The binder, a nanobody, covers a patch of strands, loops and a short stretch of helix on a metallo-beta-lactamase domain-containing protein. This surface mixes hydrophobic side chains with acidic and basic ones.

Target sequence: MRRDPTVLFDNGSHKCLCFDSLVTGDGVQSNQFLIIDHDEYLLLDPGGDLTYTPLSLELSRHIPLQDLTYIFASHQDPDIIAALDKWLLHTRAQVICSKLWARFLPHLTAGYLSISHNLSVFERIIPLPDRGQSFRLGQCTLMAVPAHFLHSVGNFQLYDSVSRILFSGDMGASLVDDAAPVENFEAHMPSMECFHRRYMACNKACRLWAGMVREMNVAMIVPQHGRPFASPPVIKAFLDWIETLECGIDLMTQEDYRLPA

Starting binder sequence: EVQLVESGGGLVQPGGSLRLSCAASGFSDFSIQNIGWVRRAPGKGEELVAYIRVRTGTTWYADSVKGRFTISADISKNTAYLQMNSLRVEDTAVYYCARARLFTPDLDAYDYWGQGTLVTVSS

The two are predicted to dock like this:
Amino acid sequence: MRRDPTVLFDNGSHKCLCFDSLVTGDGVQSNQFLIIDHDEYLLLDPGGDLTYTPLSLELSRHIPLQDLTYIFASHQDPDIIAALDKWLLHTRAQVICSKLWARFLPHLTAGYLSISHNLSVFERIIPLPDRGQSFRLGQCTLMAVPAHFLHSVGNFQLYDSVSRILFSGDMGASLVDDAAPVENFEAHMPSMECFHRRYMACNKACRLWAGMVREMNVAMIVPQHGRPFASPPVIKAFLDWIETLECGIDLMTQEDYRLPA
Amino acid sequence: EVQLVESGGGLVQPGGSLRLSCAASGFSDFSIQNIGWVRRAPGKGEELVAYIRVRTGTTWYADSVKGRFTISADISKNTAYLQMNSLRVEDTAVYYCARARLFTPDLDAYDYWGQGTLVTVSS
Repeated sequence: MRRDPTVLFDNGSHKCLCFDSLVTGDGVQSNQFLIIDHDEYLLLDPGGDLTYTPLSLELSRHIPLQDLTYIFASHQDPDIIAALDKWLLHTRAQVICSKLWARFLPHLTAGYLSISHNLSVFERIIPLPDRGQSFRLGQCTLMAVPAHFLHSVGNFQLYDSVSRILFSGDMGASLVDDAAPVENFEAHMPSMECFHRRYMACNKACRLWAGMVREMNVAMIVPQHGRPFASPPVIKAFLDWIETLECGIDLMTQEDYRLPA
Repeated sequence: EVQLVESGGGLVQPGGSLRLSCAASGFSDFSIQNIGWVRRAPGKGEELVAYIRVRTGTTWYADSVKGRFTISADISKNTAYLQMNSLRVEDTAVYYCARARLFTPDLDAYDYWGQGTLVTVSS
């Protein structure tokens, strides 16, 4: 039995919902997000086959699911978009993704094409340029902002200008079974460090990203895994930390590139 | 092959009205498209004046035309329209219809364009 979604923002016409705990047992918890503005709906990073059925059932309690406007795939990983064929079959949504993945995602649609006979996915996939793009959902503006190499080579995050939430994907992710906002960054940091050091490409990418985020009017950073950052001091502490983080290729030497025994 | 064909341009006096049409063909599903009207006045750059999400009828207008122009779409005819009222001399331009997959004012997102239709507003 999954619990009701967390309401991250609601002003009557604009709503941000978080669905968590869809993976039980020993699996890594993953957050799925729904943004509603008037009668338009965006599903962010819907997950793979392990989450499709419980997520689709829960979404149907909140929206007319067949009328989903967009699916936003921050990157190509299976826990992000592997159930694409089911979403295409059961909704009218168009899928927003990096142009780098736009020709790879159709490999996930064999089931959809088989059932739908004579349908093409060409019109259902919206490739984004590397610079990102602003677009409207209902009456609000959303921004696909670059997060390339953090960790995917073609990676976007979604900024909602109404709620001022940055949905940061894997940036800021913590591998904990806790969804409460971070109160003490120093105490929280150990739950993020190993993941960020191995998965983020290098410090340069982190610095460029942090510089962009400091120019945004962000009230909350909400990662795909674990706890969000919901106060100015905690957000600042996270950005200060990530700017100085040595990670990915920074940590490698020729010893990591040796022929195996 | 995707095609957008504009019609309805012409000469009109200030204060007059014109209705432009944009007939679309070659889309597998016109209802999921976003159609914009872009104008290019002599010696000027391109200006997106209005756009519509065909599925829902959601619209956007540039400040320069708000209250005077109305964009609409008829899914059954695969056609978008621009009703232009209270026309001014500065509305004189070639008007293009264009398609974007995103509902956006960003002209770089518009990947199919018609040939244009000339609207001249003069005494």

All structures and outcomes here are computed rather than measured, with each change in binding reflecting how a structure prediction model rates the mutant's interface. Each mutant is made from, and compared with, the best design so far, called the template.

## Mutant 1: position 58

The mutation is T to R at position 58, in the binder's CDR2 loop, where the threonine hydrogen-bonds to the target's E40. Taken on its own, it is predicted to favor binding, and the mutant becomes the template.

The arginine forms salt bridges with the target's D39 and E40 and lies against E40 and G138. A long, positive side chain probably suits this spot because it can engage both neighboring acids.

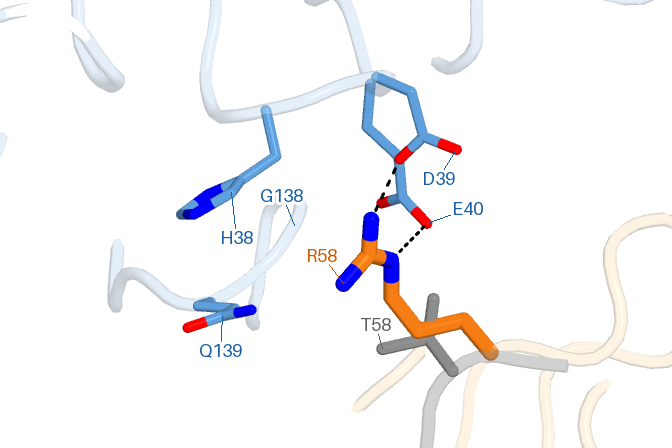
T to R at position 58 beside target D39, E40 and G138, with the old side chain gray, the new one orange and target residues blue. These views use one predicted model apiece and draw its polar contacts as dashes; the text counts only contacts that most of the models share.

## Mutant 2: positions 33 and 103

This mutant combines Q to Y at position 33, in CDR1, with F to Q at position 103, in CDR3. The old glutamine only grazes target E123, while the phenylalanine rests on target R136 and hydrogen-bonds through its backbone to target Y70 and R136. The double mutant is predicted to be a weaker binder than the template and is dropped.

The tyrosine gains hydrogen bonds to target E123, but position 103 loses its bond to target Y70, and binder R58 loses its salt bridge to target E40. The losses may outweigh the gain, though neither mutation can be blamed alone.

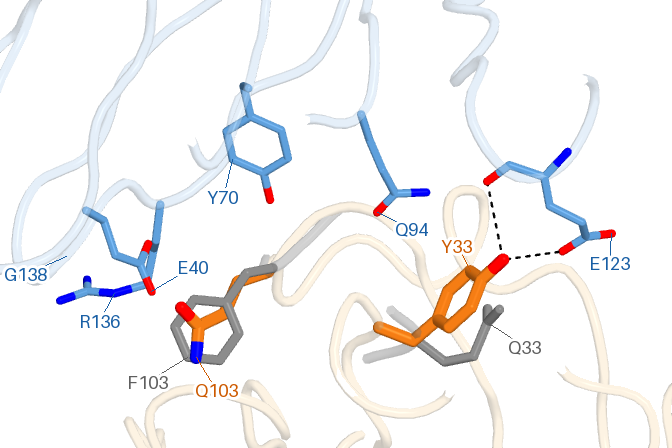
Q to Y at position 33 and F to Q at position 103, with target Y70, E123 and R136.

## Mutant 3: positions 53 and 108

Here R to H at position 53, in CDR2, accompanies D to K at position 108, in CDR3. The arginine makes a salt bridge with target E40 and a hydrogen bond to target Y70, while the aspartate just brushes target Q133. Predicted binding strength is far lower than for the template, which stays unchanged.

The mutant cannot be placed reliably on the target, so its contacts are unknown. Histidine is shorter than arginine and mostly neutral, so it plausibly loses the salt bridge, but the charge reversal at position 108 could also matter.

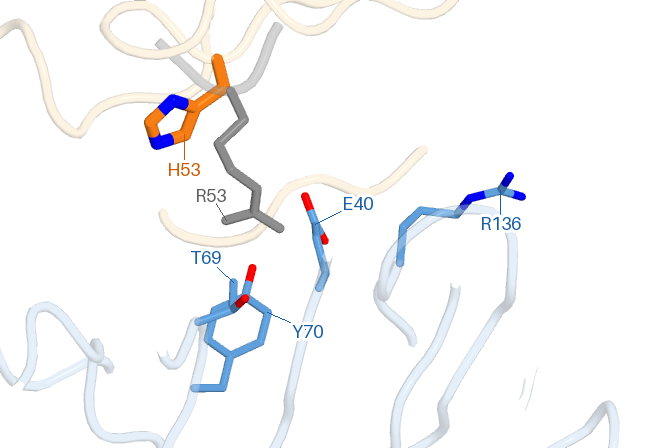
R to H at position 53, with target E40, T69, Y70 and R136.

## Mutant 4: position 103

The mutation is F to W at position 103, replacing the CDR3 ring that lies against target R136. With tryptophan in place, predicted binding falls, and the template keeps phenylalanine.

Tryptophan retains the packing and backbone pairing with target R136. Yet the backbone bond to target Y70 disappears, as does the salt bridge from binder R58 to target E40, and a new bridge from binder D29 to target R92 apparently cannot compensate. Mutant 2 shares these losses, suggesting that phenylalanine's shape helps seat the surrounding loops.

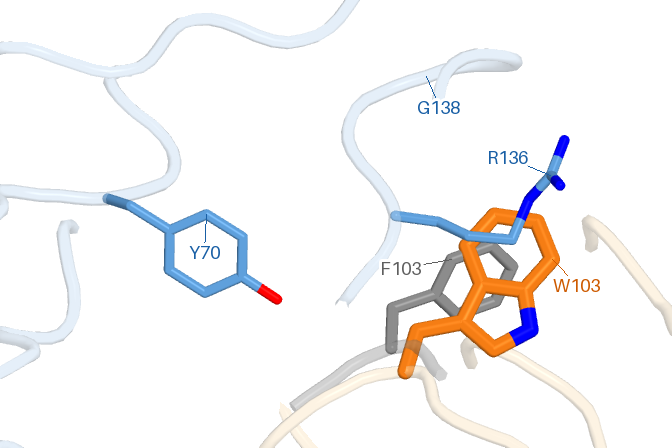
F to W at position 103, with target Y70, R136 and G138.

## Mutant 5: positions 28 and 31

Two CDR1 residues change: S to N at position 28 and S to D at position 31. The serines hydrogen-bond to target E123 and R92, respectively. Taken together, the mutations appear binding-neutral in the prediction, and neither is kept.

The asparagine finds no lasting partner, while binder D31 and D29 both form salt bridges with target R92. Binder R55 gains a bridge to target E40, but binder R53 loses its bond to target Y70. Gains and losses may roughly cancel.

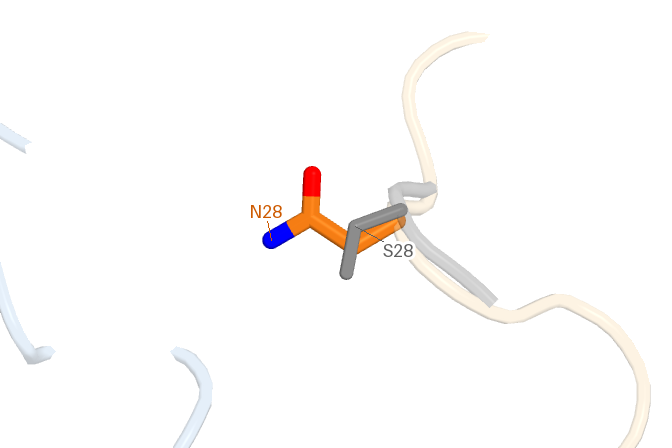
S to N at position 28, with the old binder overlaid on the new pose and no target residue near enough to draw.

## Mutant 6: position 101

Next is R to Y at position 101, in CDR3. The arginine contacts target I126 and hydrogen-bonds to the target backbone at F122 and I125. This mutant is predicted to bind much like the template, so arginine stays.

Tyrosine keeps the contact with target I126 and exchanges the backbone bonds for packing and a hydrogen bond at target Q133. That looks like an even trade, and it suggests positive charge is not essential here.

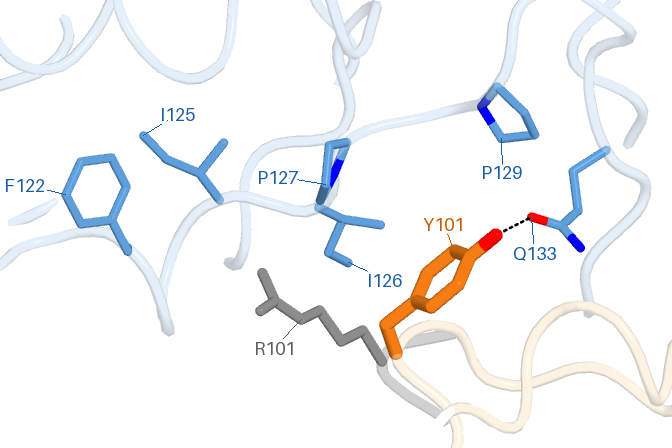
R to Y at position 101, with target F122, I125, I126 and Q133.

## Mutant 7: position 32

The mutation is I to L at position 32, where the CDR1 isoleucine sits against target Q94 and E123. Modelled binding strength seems higher than for the template, and leucine is carried forward.

Leucine keeps both contacts, reaches target R124 and hydrogen-bonds through its backbone to target Q94, although binder R101 loses its bond to target F122. Moving the side chain's branch one carbon away from the backbone may let the loop settle more comfortably.

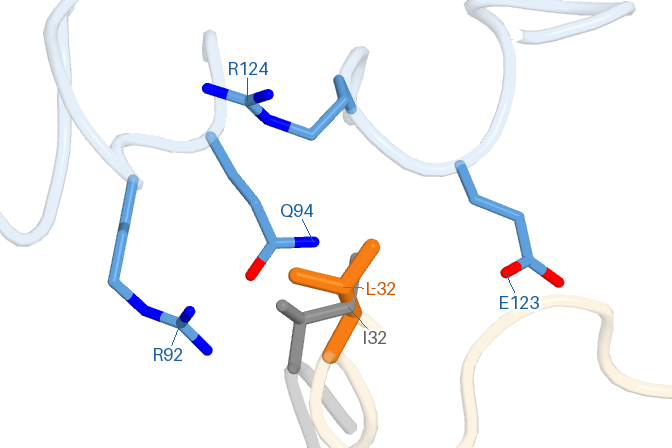
I to L at position 32, with target R92, Q94, E123 and R124.

## Mutant 8: positions 28 and 105

This mutant pairs S to G at position 28, in CDR1, with P to D at position 105, in CDR3. The serine bonds to target E123 through both backbone and side chain, and the proline leans on target R136. With both mutations in place, predicted binding rises, making this the new template.

Glycine keeps only the backbone bond, and the aspartate has no consistent target contact, so the contacts do not explain the gain. Both mutations could free the backbone to adjust, but neither can be credited separately.

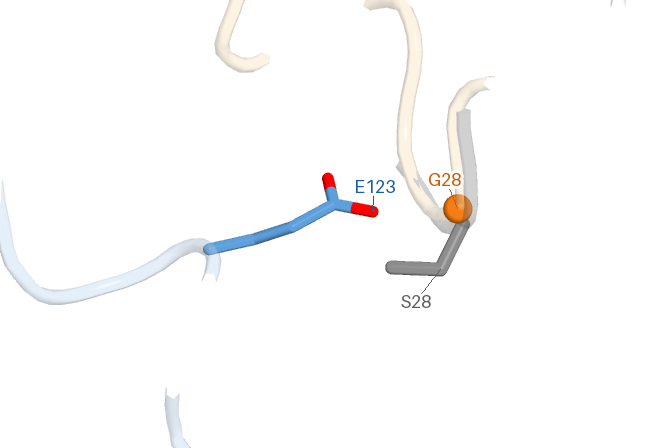
S to G at position 28, with target E123.

## Mutant 9: position 28

The mutation is G to H at position 28, where the glycine's backbone bonds to target E123. Taken on its own, it is predicted to be binding-neutral, and glycine remains.

Histidine preserves that bond and adds packing against the same glutamate, to no evident benefit. The side chain at this position probably contributes little.

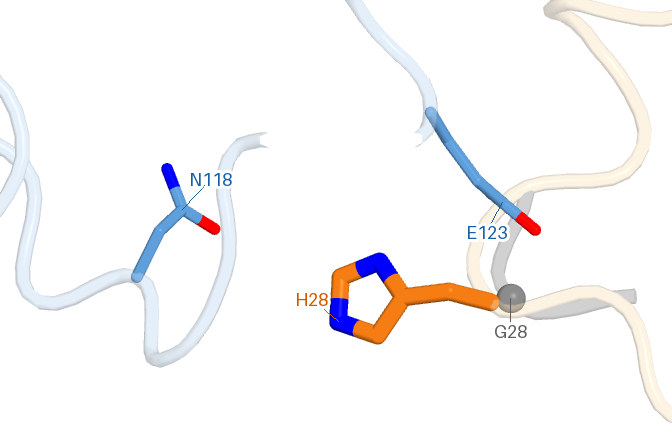
G to H at position 28, with target N118 and E123.

## Mutant 10: position 58

Here R to Y at position 58 replaces the arginine that bridges target D39 and E40. The mutant is predicted to be a weaker binder than the template and is set aside.

Tyrosine lies against target D39 and G138 but, being neutral, forms neither salt bridge. Bulk alone seems a poor substitute for positive charge beside these acids.

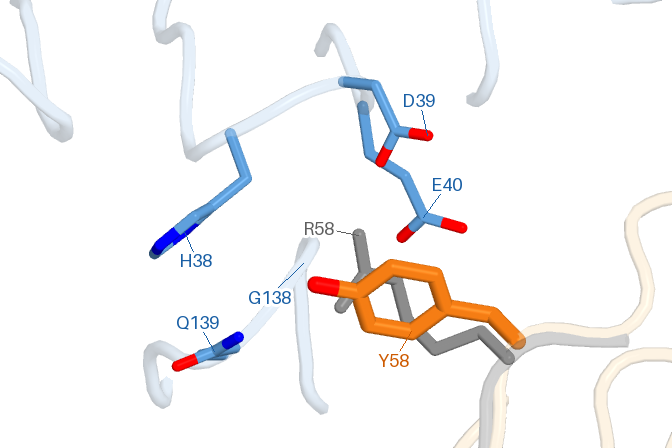
R to Y at position 58, with target D39, E40 and G138.

## Mutant 11: positions 53 and 104

The mutations are R to L at position 53, in CDR2, and T to Y at position 104, in CDR3. The arginine engages target E40 and Y70, while the threonine bonds to the backbone of target S134 and touches target F135. Computed binding strength is far lower than for the template, and neither mutation is kept.

No trustworthy arrangement of the complex emerges. Leucine cannot reproduce arginine's polar bonds, and tyrosine may crowd the target strand. As in mutant 3, losing binder R53 is a likely cause, but the second mutation prevents a firm conclusion.

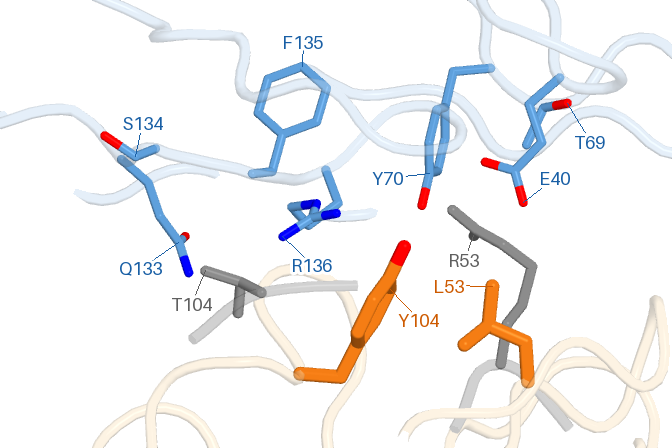
R to L at position 53 and T to Y at position 104, with target E40, Y70, S134 and F135.

## Mutant 12: position 58

R to T at position 58 restores the starting residue in place of the arginine paired with target D39 and E40. With threonine back, predicted binding falls, so arginine is retained.

Threonine hydrogen-bonds to target E40 and touches target G138, and binder R53 picks up further contacts, but both salt bridges at position 58 are gone. Together with mutants 1 and 10, this points to charge as arginine's likely advantage.

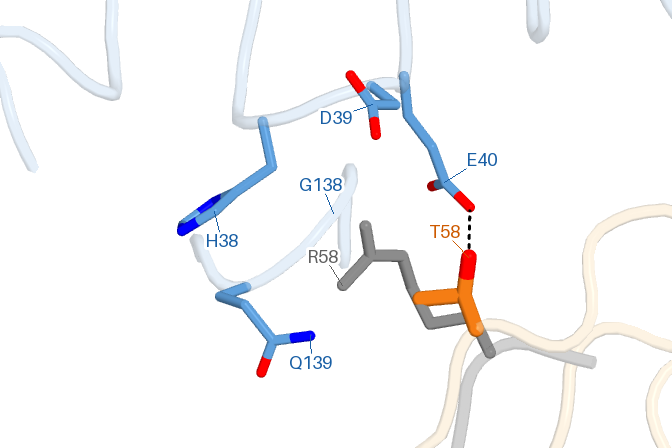
R to T at position 58, with target D39, E40 and G138.

## Mutant 13: position 109

The mutation is A to L at position 109, where the CDR3 alanine lies at the fringe of target R131 and Q133. Taken on its own, it is predicted to disfavor binding, and alanine stays.

Leucine makes contact with target Q133, but binder T104 loses its hold on target S134 and F135, and binder W60 parts from target R136. The added bulk may push CDR3 out of alignment with that strand.

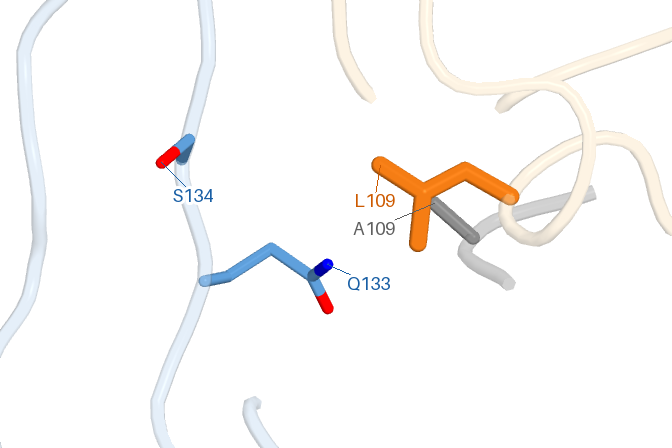
A to L at position 109, with target Q133 and S134.

## Mutant 14: position 102

L to V at position 102 shortens a CDR3 side chain nestled among target Y70, I96, I126, Q133 and F135. The mutant is about the same as the template in predicted binding, so leucine is kept.

Valine still touches target I126, Q133 and F135 but no longer reaches Y70 or I96, while binder D106 gains a hydrogen bond to target Q133. Partial coverage of this largely hydrophobic patch may suffice, perhaps helped by the new bond.

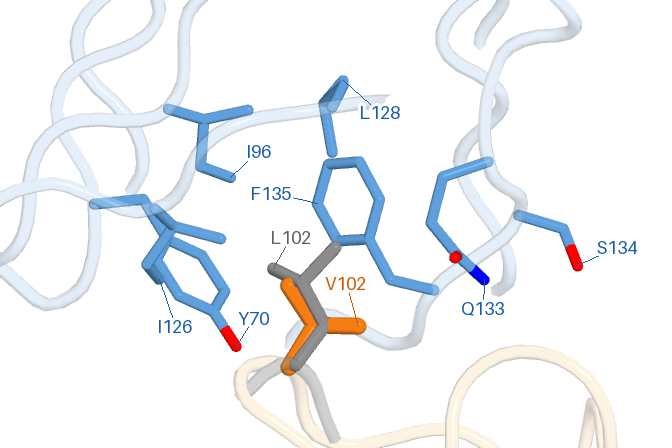
L to V at position 102, with target Y70, I96, I126, Q133 and F135.

## The final design and what the target wants

The best design is mutant 8, predicted to bind far better than the start, with a confidently modelled interface. It carries S to G at position 28, I to L at position 32, T to R at position 58 and P to D at position 105.

Final binder sequence: EVQLVESGGGLVQPGGSLRLSCAASGFGDFSLQNIGWVRRAPGKGEELVAYIRVRTGRTWYADSVKGRFTISADISKNTAYLQMNSLRVEDTAVYYCARARLFTDDLDAYDYWGQGTLVTVSS

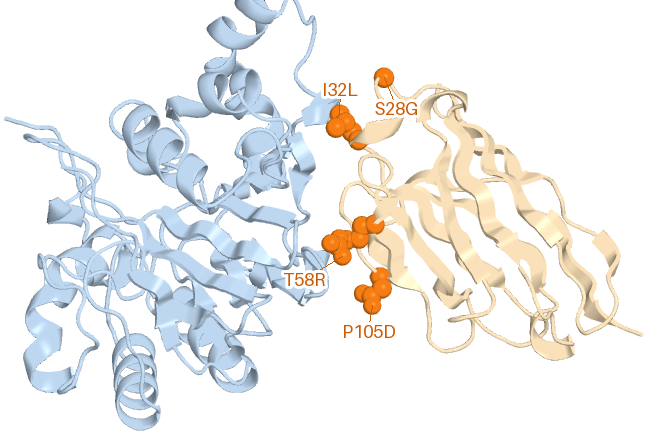
The whole final complex, with the target pale blue, the binder pale orange and side chains that differ from the start as orange spheres.

The predictions favor positive charge in CDR2, facing the target's acidic D39 and E40. Arginine at binder position 58 is the best-supported choice. Arginine at position 53 also looks worth preserving, though it is only ever replaced alongside another mutation.

In CDR3, they favor a close fit along the target strand from Q133 to R136. On the binder, that means leucine or valine at 102, phenylalanine at 103, undisturbed contacts at T104 and a small residue at 109. Position 101 accepts arginine or tyrosine, and binder D106 pairs with target R131. In CDR1, leucine at 32 is preferred to isoleucine, while the backbone at 28 and 29 holds target E123. Glycine at 28 and aspartate at 105 are supported only as a pair.

The changes to avoid, on these predictions, are removing the charges that face the acidic pair and enlarging binder positions 103 or 109. A new contact is of little use if it costs established ones elsewhere.